The surface of cytochrome c prime covered by this 94-residue minibinder was mostly helical. Small alanines and glycines lay beside aromatic and other hydrophobic side chains, with glutamines, lysines and arginines around the edges.

Target sequence: MLKKALIVSTALFAASVSAQAELFKPEDAVKYRQSLYQVMAAQAGVIGGMAKGEIDFDAAALHQRAINLSNAAGLLGETYFPETREVKASNMLAKGWEDREGMQARGKDFGEALQNLVQVSGEAGFDQAQARKAAGELFKTCKGCHDDYRKD

Starting binder: SDDYDDFGDYNFRRALDLMRRFMKDHKDKFKDDPPFNELLDNLEKFSKKGKPPKNEEDREEAYSLFKEFFDFMDDNIPEEDDYFLLQLWFLFMS

Here is the predicted structure of the unmutated complex.
């Protein structure tokens, strides 16, 4: 009961390395990014459908979809590096690259709302009303991102 | 070229198809709204090109069309349809 206390836990987080973009050719990173967004869109569609009653609500299924969305979103960061700006297949416009700080701030809001959805959807008693509220907060983060592009 | 056509083209076409379908599903509600009808007409004209944008001019036209659609949605769409915006935004950012 003792000795391993360790501690262990703290060291694991400190070892994380966040910049892995050099593992991909730019063209492959863009294809990977595009595939990630397809996965994310599919998860969000099922979550939204359950929250709105278009799909029969199932708390455990929604929780798994939120986890899937969180995992896919967590992989996005490595797909955005300067060399991908030149890739012809990319749909991201030059304006998105110029407003990178704004995009990072919107990503933070999205990530926080997604973490909340994952958390509440895993709690006992999670119901459709809570799903509608938490998913609604997640979906609102898209409006914030859009407003920056709208004003130009 | 093999490197840029498969998934980028698919995501773009899907985004465009989602926008067109949404507009058609709401056409009865907005049939007398000139901004709605102009947006729908522009989406259909752009779709008839049959190919995703391949040069900067076509990409800027596509961006302008997406921006116009999102502006319309912000002004007119109920909260319960906002997950559709998130899906579309994901495809747009890819």
């Amino acid at each position: 009961m003792l000795k391993k206390a360790l501690i262990v836990s703290t060291a694991l987080f400190a070892a994380s390395v966040s910049a892995q973009a050099e593992l991909f050719k730019p063209e492959d990173a863009v294809k990977y990014r595009q595939s990630l967004y397809q996965v994310m869109a599919a998860q969000a569609g099922v979550i939204g459908g359950m929250a709105k009653g278009e799909i029969d609500f199932d708390a455990a299924a929604l929780h798994q979809r939120a986890i899937n969305l969180s995992n896919a979103a967590g992989l996005l960061g490595e797909t955005y590096f300067p060399e991908t700006r030149e890739v012809k297949a990319s749909n991201m416009l030059a304006k998105g690259w110029e407003d990178r700080e704004g995009m990072q701030a919107r990503g933070k809001d999205f990530g926080e709302a997604l973490q909340n959805l994952v958390q509440v959807s895993g709690e006992a008693g999670f119901d459709q009303a809570q799903a509608r509220k938490a998913a609604g907060e997640l979906f609102k983060t898209c409006k914030g991102c859009h407003d920056d592009y709208r004003k130009d | 070229s093999d490197d840029y056509d498969d998934f980028g083209d698919y995501n773009f076409r899907r985004a465009l198809d989602l926008m067109r379908r949404f507009m058609k599903d709401h056409k009865d509600k907005f049939k007398d709204d000139p901004p709605f009808n102009e947006l729908l007409d522009n989406l259909e004209k752009f779709s008839k090109k049959g190919k995703p944008p391949k040069n900067e001019e076509d990409r800027e036209e596509a961006y302008s069309l997406f921006k116009e659609f999102f502006d319309f949605m912000d002004d007119n769409i109920p909260e319960e349809d906002d997950y559709f915006l998130l899906q579309l935004w994901f495809l747009f950012m890819s």

None of these binders was made or tested, so every structure and outcome here is computed.

At the start, the binder's fourth helix lay across the target's Y37, A41, F139 and C142. Its first helix met the target's Q34 and Q38, and its third reached H146 and R150. Each design mutated the current lead, the best binder up to that point.

The D81R variant's affinity for the target was estimated to be lower than that of the starting binder. In the loop before the fourth helix, D81 had formed a salt bridge with the target's K52. Arginine may have turned that attraction into repulsion, though the variant could not be placed reliably. The mutation was dropped.

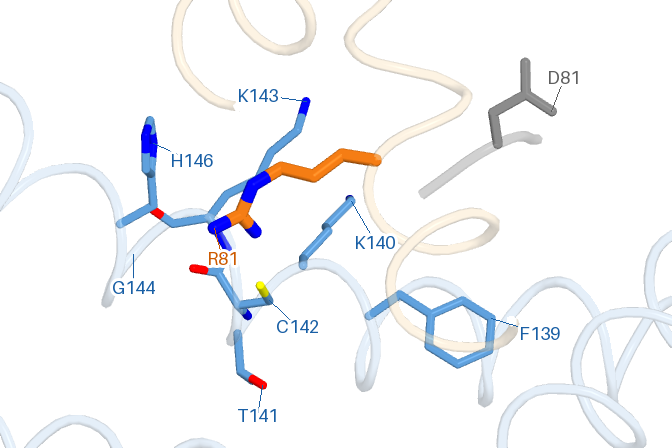
D81R is overlaid on the earlier pose near the target's F139, K143 and H146, with the old side chain gray, the new one orange and target residues blue. Only one of the repeated predictions is pictured each time, with dashes for its possible hydrogen bonds; only those that persist from model to model count as bonds in the text.

The Q87P+F92M change seemed to help predicted binding, and this design became the current lead. Both mutations sat in the fourth helix. Q87 had hydrogen-bonded to the backbone of the target's A41, whereas proline nestled against A41 and A44, plausibly a good match of compact ring to small nonpolar side chains. Binder position 92 went from grazing the target's N91 to grazing H146.

The binder also shifted. Its Y83 gained a backbone hydrogen bond from the target's A51 and contact with R132, while some contacts disappeared, including D81's salt bridge. Neither mutation could be credited alone.

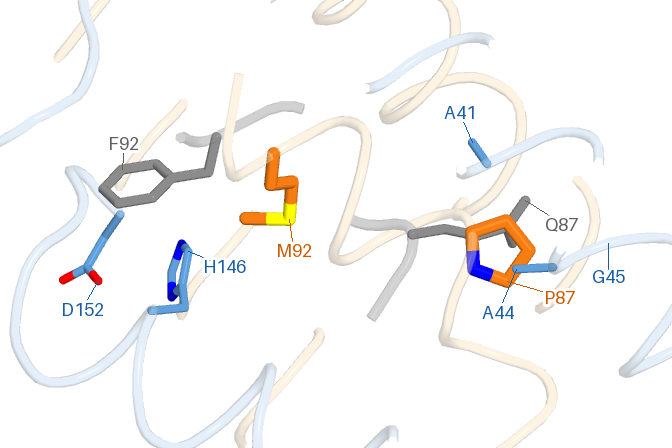
Q87P+F92M is shown with the target's A41, A44 and H146.

D74G+F90T was modelled as a far worse binder than the current lead. In the third helix, D74 had paired with the target's K143, while F90 in the fourth had filled a pocket lined by the target's Y37, M40, A41, A44, L69 and F110. No dependable pose emerged, but threonine was probably too small and polar for that pocket, and glycine may have loosened its helix.

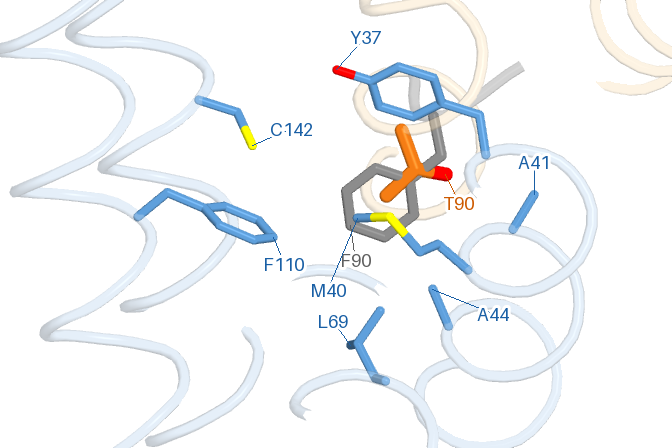
F90T is shown among the target's Y37, M40, L69 and F110.

Affinity was estimated to be far lower for R59K+L86I+F90Y than for the current lead. R59, in the third helix, had made no lasting target contact, while L86, in the fourth, had rested against the target's A44, L138, F139 and C142. The variant's placement was uncertain. Tyrosine's hydroxyl may have been unwelcome in the greasy pocket, although isoleucine's different branching could also have spoiled the fit.

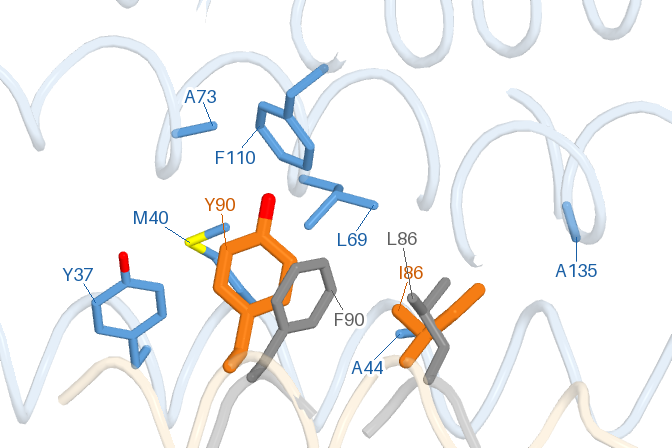
L86I+F90Y is overlaid on the earlier pose beside the target's Y37, M40, A44 and F110.

The D6S+F7R+W89Q change seemed to hurt predicted binding. In the opening loop, serine lost D6's faint touch on the target's Q34. Next door, arginine kept F7's contact with the target's K31 and added Q34. In the fourth helix, W89 had covered the target's C142 and H146, but glutamine reached only C142. Losing the broad ring may have outweighed contacts gained elsewhere.

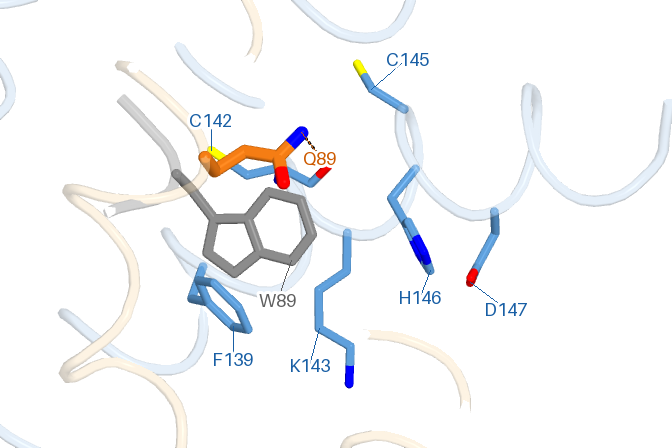
W89Q is shown near the target's C142, C145 and H146.

D74V was predicted to be a better binder than the current lead, and replaced it. Valine gave up the salt bridge to the target's K143 and only brushed K143 and H146. Its third-helix neighbors gained, however: F70 met the target's F139, D71 hydrogen-bonded to H146, and D75 paired with R150. Removing one charge from this acidic stretch may have let the helix settle more favorably.

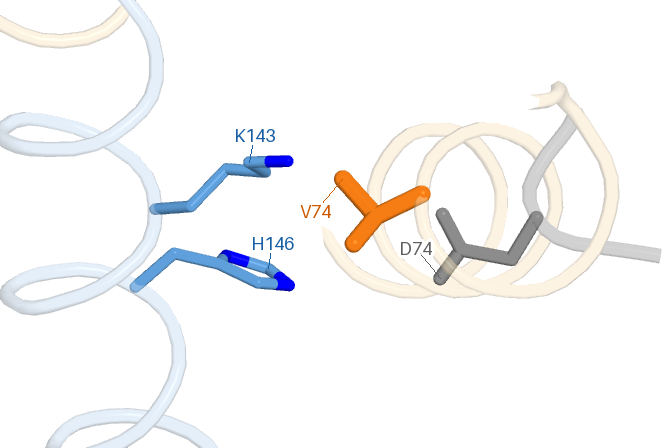
D74V is shown beside the target's K143 and H146.

The estimated affinity of D82M+W89V+S94N fell below that of the current lead. At the start of the fourth helix, methionine kept D82's contact with the target's F139 but lost its salt bridge to K143. Valine touched the target's F139 and C142 without reaching C145 and H146 as tryptophan had. At the binder's tip, asparagine only skimmed the target's Q34 and Y37, where serine had sat snugly. Any of these losses could have mattered, despite new salt bridges elsewhere.

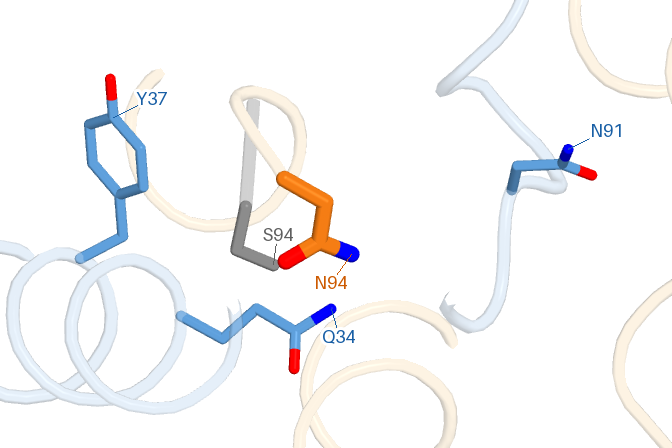
S94N is shown with the target's Q34, Y37 and N91.

The F7I+R14M+R21K change appeared to help computed binding, and all three first-helix mutations were carried forward. Isoleucine kept F7's contact with the target's Q34 but let go of K31. Neither arginine had engaged the target consistently. Now M14 lay against the target's Q38, taking over packing from the binder's N11, and K21 formed a salt bridge with the target's E54. These new contacts offered a likely explanation, though their contributions were not separated.

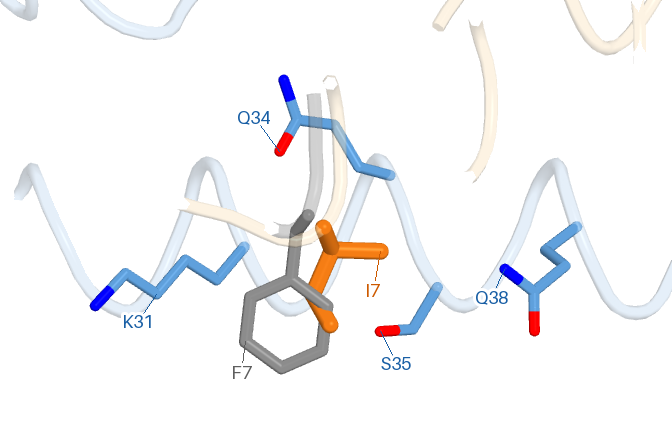
F7I is shown near the target's K31, Q34 and Q38.

E60K was modelled as about as good a binder as the current lead, which stayed in place. Neither side chain at this third-helix position held on to the target, probably explaining why even a charge reversal mattered so little.

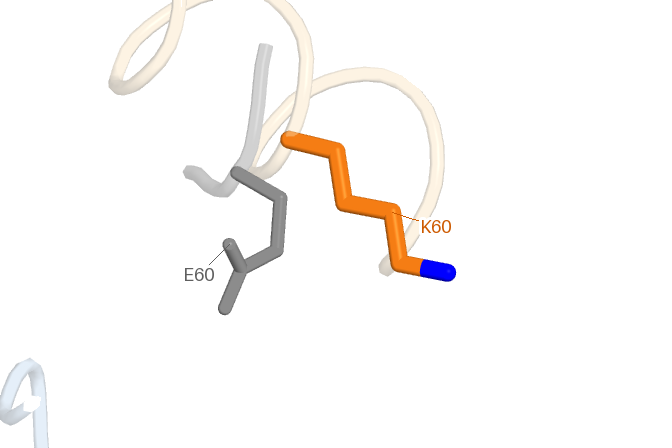
E60K is shown with no target residue close enough to draw.

The N11A+F70A variant's affinity was estimated to be far below the current lead's. In the first helix, N11 had hydrogen-bonded to the target's Q38 and the backbone of Q34, whereas alanine could only lean on Q38. In the third, F70 had spanned the target's F139 and H146, and alanine reached neither. The binder shifted and lost D82's salt bridge, perhaps because two separate supports had weakened at once.

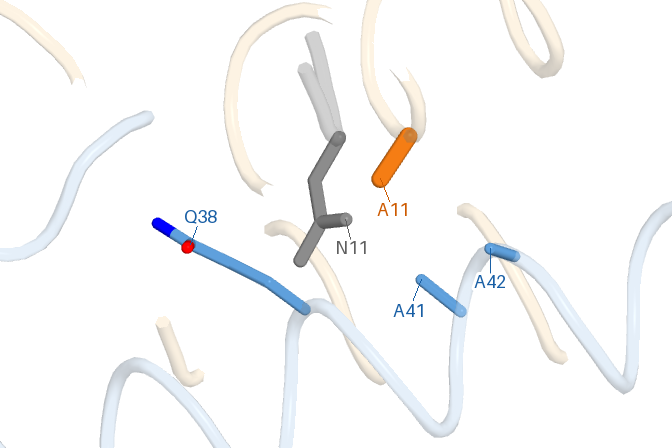
N11A is shown near the target's Q38, A41 and A42, with the old binder overlaid on the new pose.

The K67M change seemed to hurt modelled binding. This third-helix lysine had lightly touched the target's H146, Y149 and R150, while methionine settled against H146. The contacts did not explain the decline.

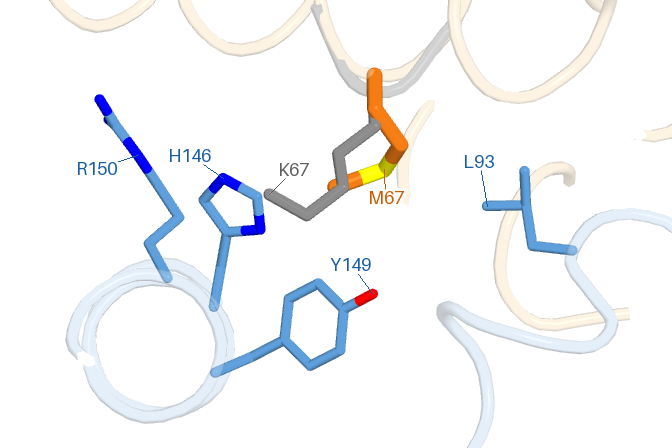
K67M is shown with the target's L93, H146, Y149 and R150.

D82H+L86M was predicted to be a worse binder than the current lead. Methionine preserved L86's contacts with the target's L138 and F139. Histidine stayed on F139 but lost D82's salt bridge to K143. The binder's K21 and E79 also lost their pairings with the target's E54 and K143, respectively, suggesting a disturbed charge network.

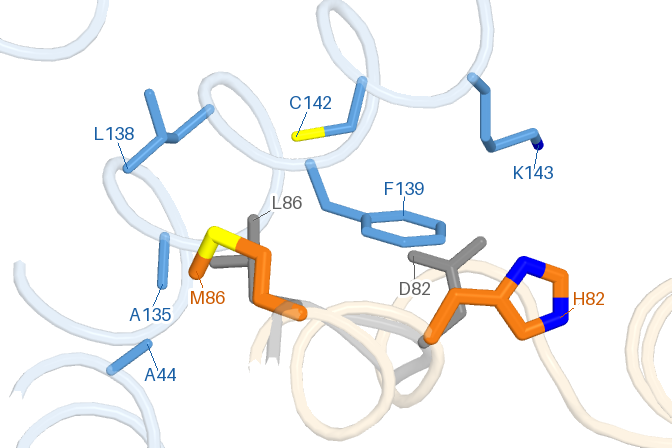
D82H+L86M is shown beside the target's L138, F139 and K143.

Estimated affinity was lower for Y63N+M93A than for the current lead. In the third helix, asparagine exchanged Y63's packing against the target's L93 for a hydrogen bond to the backbone of the target's M92. In the fourth, alanine still touched the target's Y37, as methionine had. Both mutations removed nonpolar surface, and either could have been responsible.

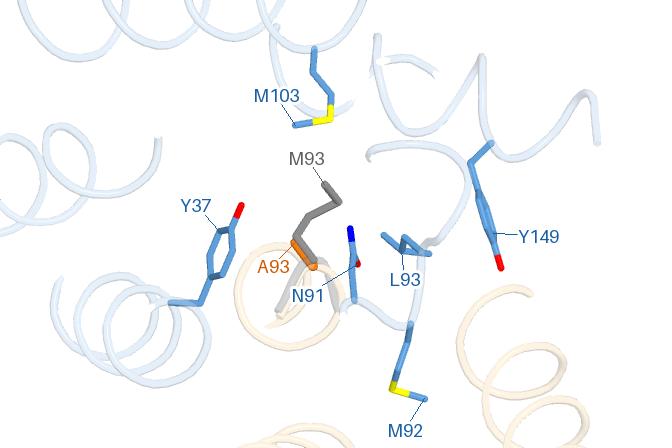
M93A is shown near the target's Y37, L93 and M103.

The P53I+Y63N change seemed to hurt predicted binding badly. Loop position 53 had no regular target contact before or after. N63 lost tyrosine's contact with the target's L93 and found no substitute, and the binder's D75 parted from the target's R150. Proline may have helped shape the fold, while two setbacks involving Y63N suggested, without proving, that the tyrosine mattered.

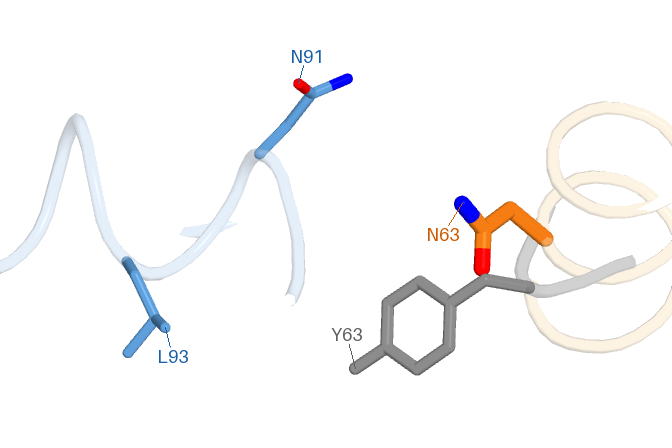
Y63N is shown with the target's N91 and L93.

D82E was computed to be a worse binder than the current lead. Glutamate kept aspartate's packing against the target's F139 and K143, along with the K143 salt bridge. Yet the binder's K21 and E79 lost their own salt bridges, so one extra methylene may have been enough to upset the wider geometry.

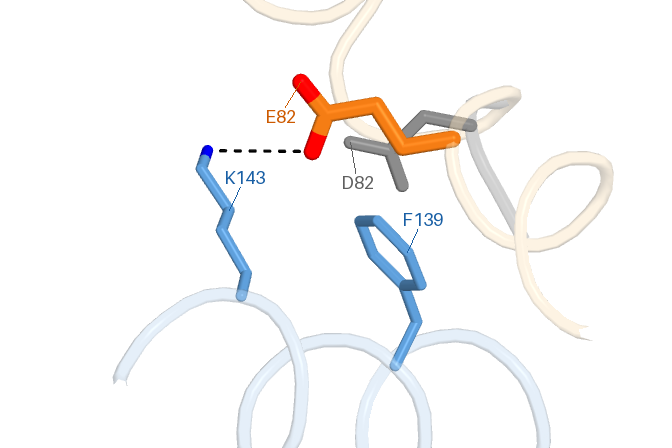
D82E is shown beside the target's F139 and K143.

The best design overall carried F7I+R14M+R21K+D74V+Q87P+F92M. It was predicted to bind far better than the starting binder, with a confidently modelled interface.

Final binder: SDDYDDIGDYNFRMALDLMRKFMKDHKDKFKDDPPFNELLDNLEKFSKKGKPPKNEEDREEAYSLFKEFFDFMVDNIPEEDDYFLLPLWFLMMS

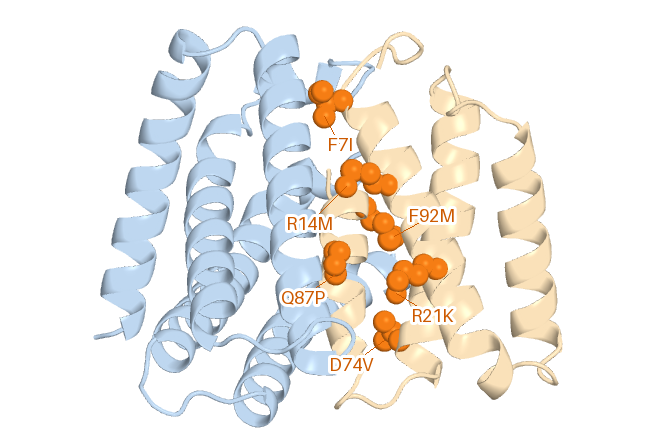
The final complex is shown with the target pale blue, the binder pale orange and side chains that differ from the start as orange spheres.

For this target, the predictions favored a hydrophobic fourth helix: F90 in the pocket around the target's Y37, M40 and F110, a compact P87 against its alanines, L86 against L138 and F139, and a broad W89 over C142 and H146. The binder's Y63, F70, Y83 and M93 extended that packing. Around it, they favored hydrogen bonds from N11 and nonpolar I7 and M14 at the target's glutamines. They also favored matched charges, with the binder's K21 facing E54, D71 and D75 facing R150, and E79 and a short D82 facing K143. At binder position 74, however, valine was preferred to a salt-bridging aspartate.

The predictions argued most directly against D81R, K67M and D82E. On the less certain evidence of combined mutations, they also discouraged replacing F90, removing the charge of D82, or shrinking N11, Y63, F70 or W89.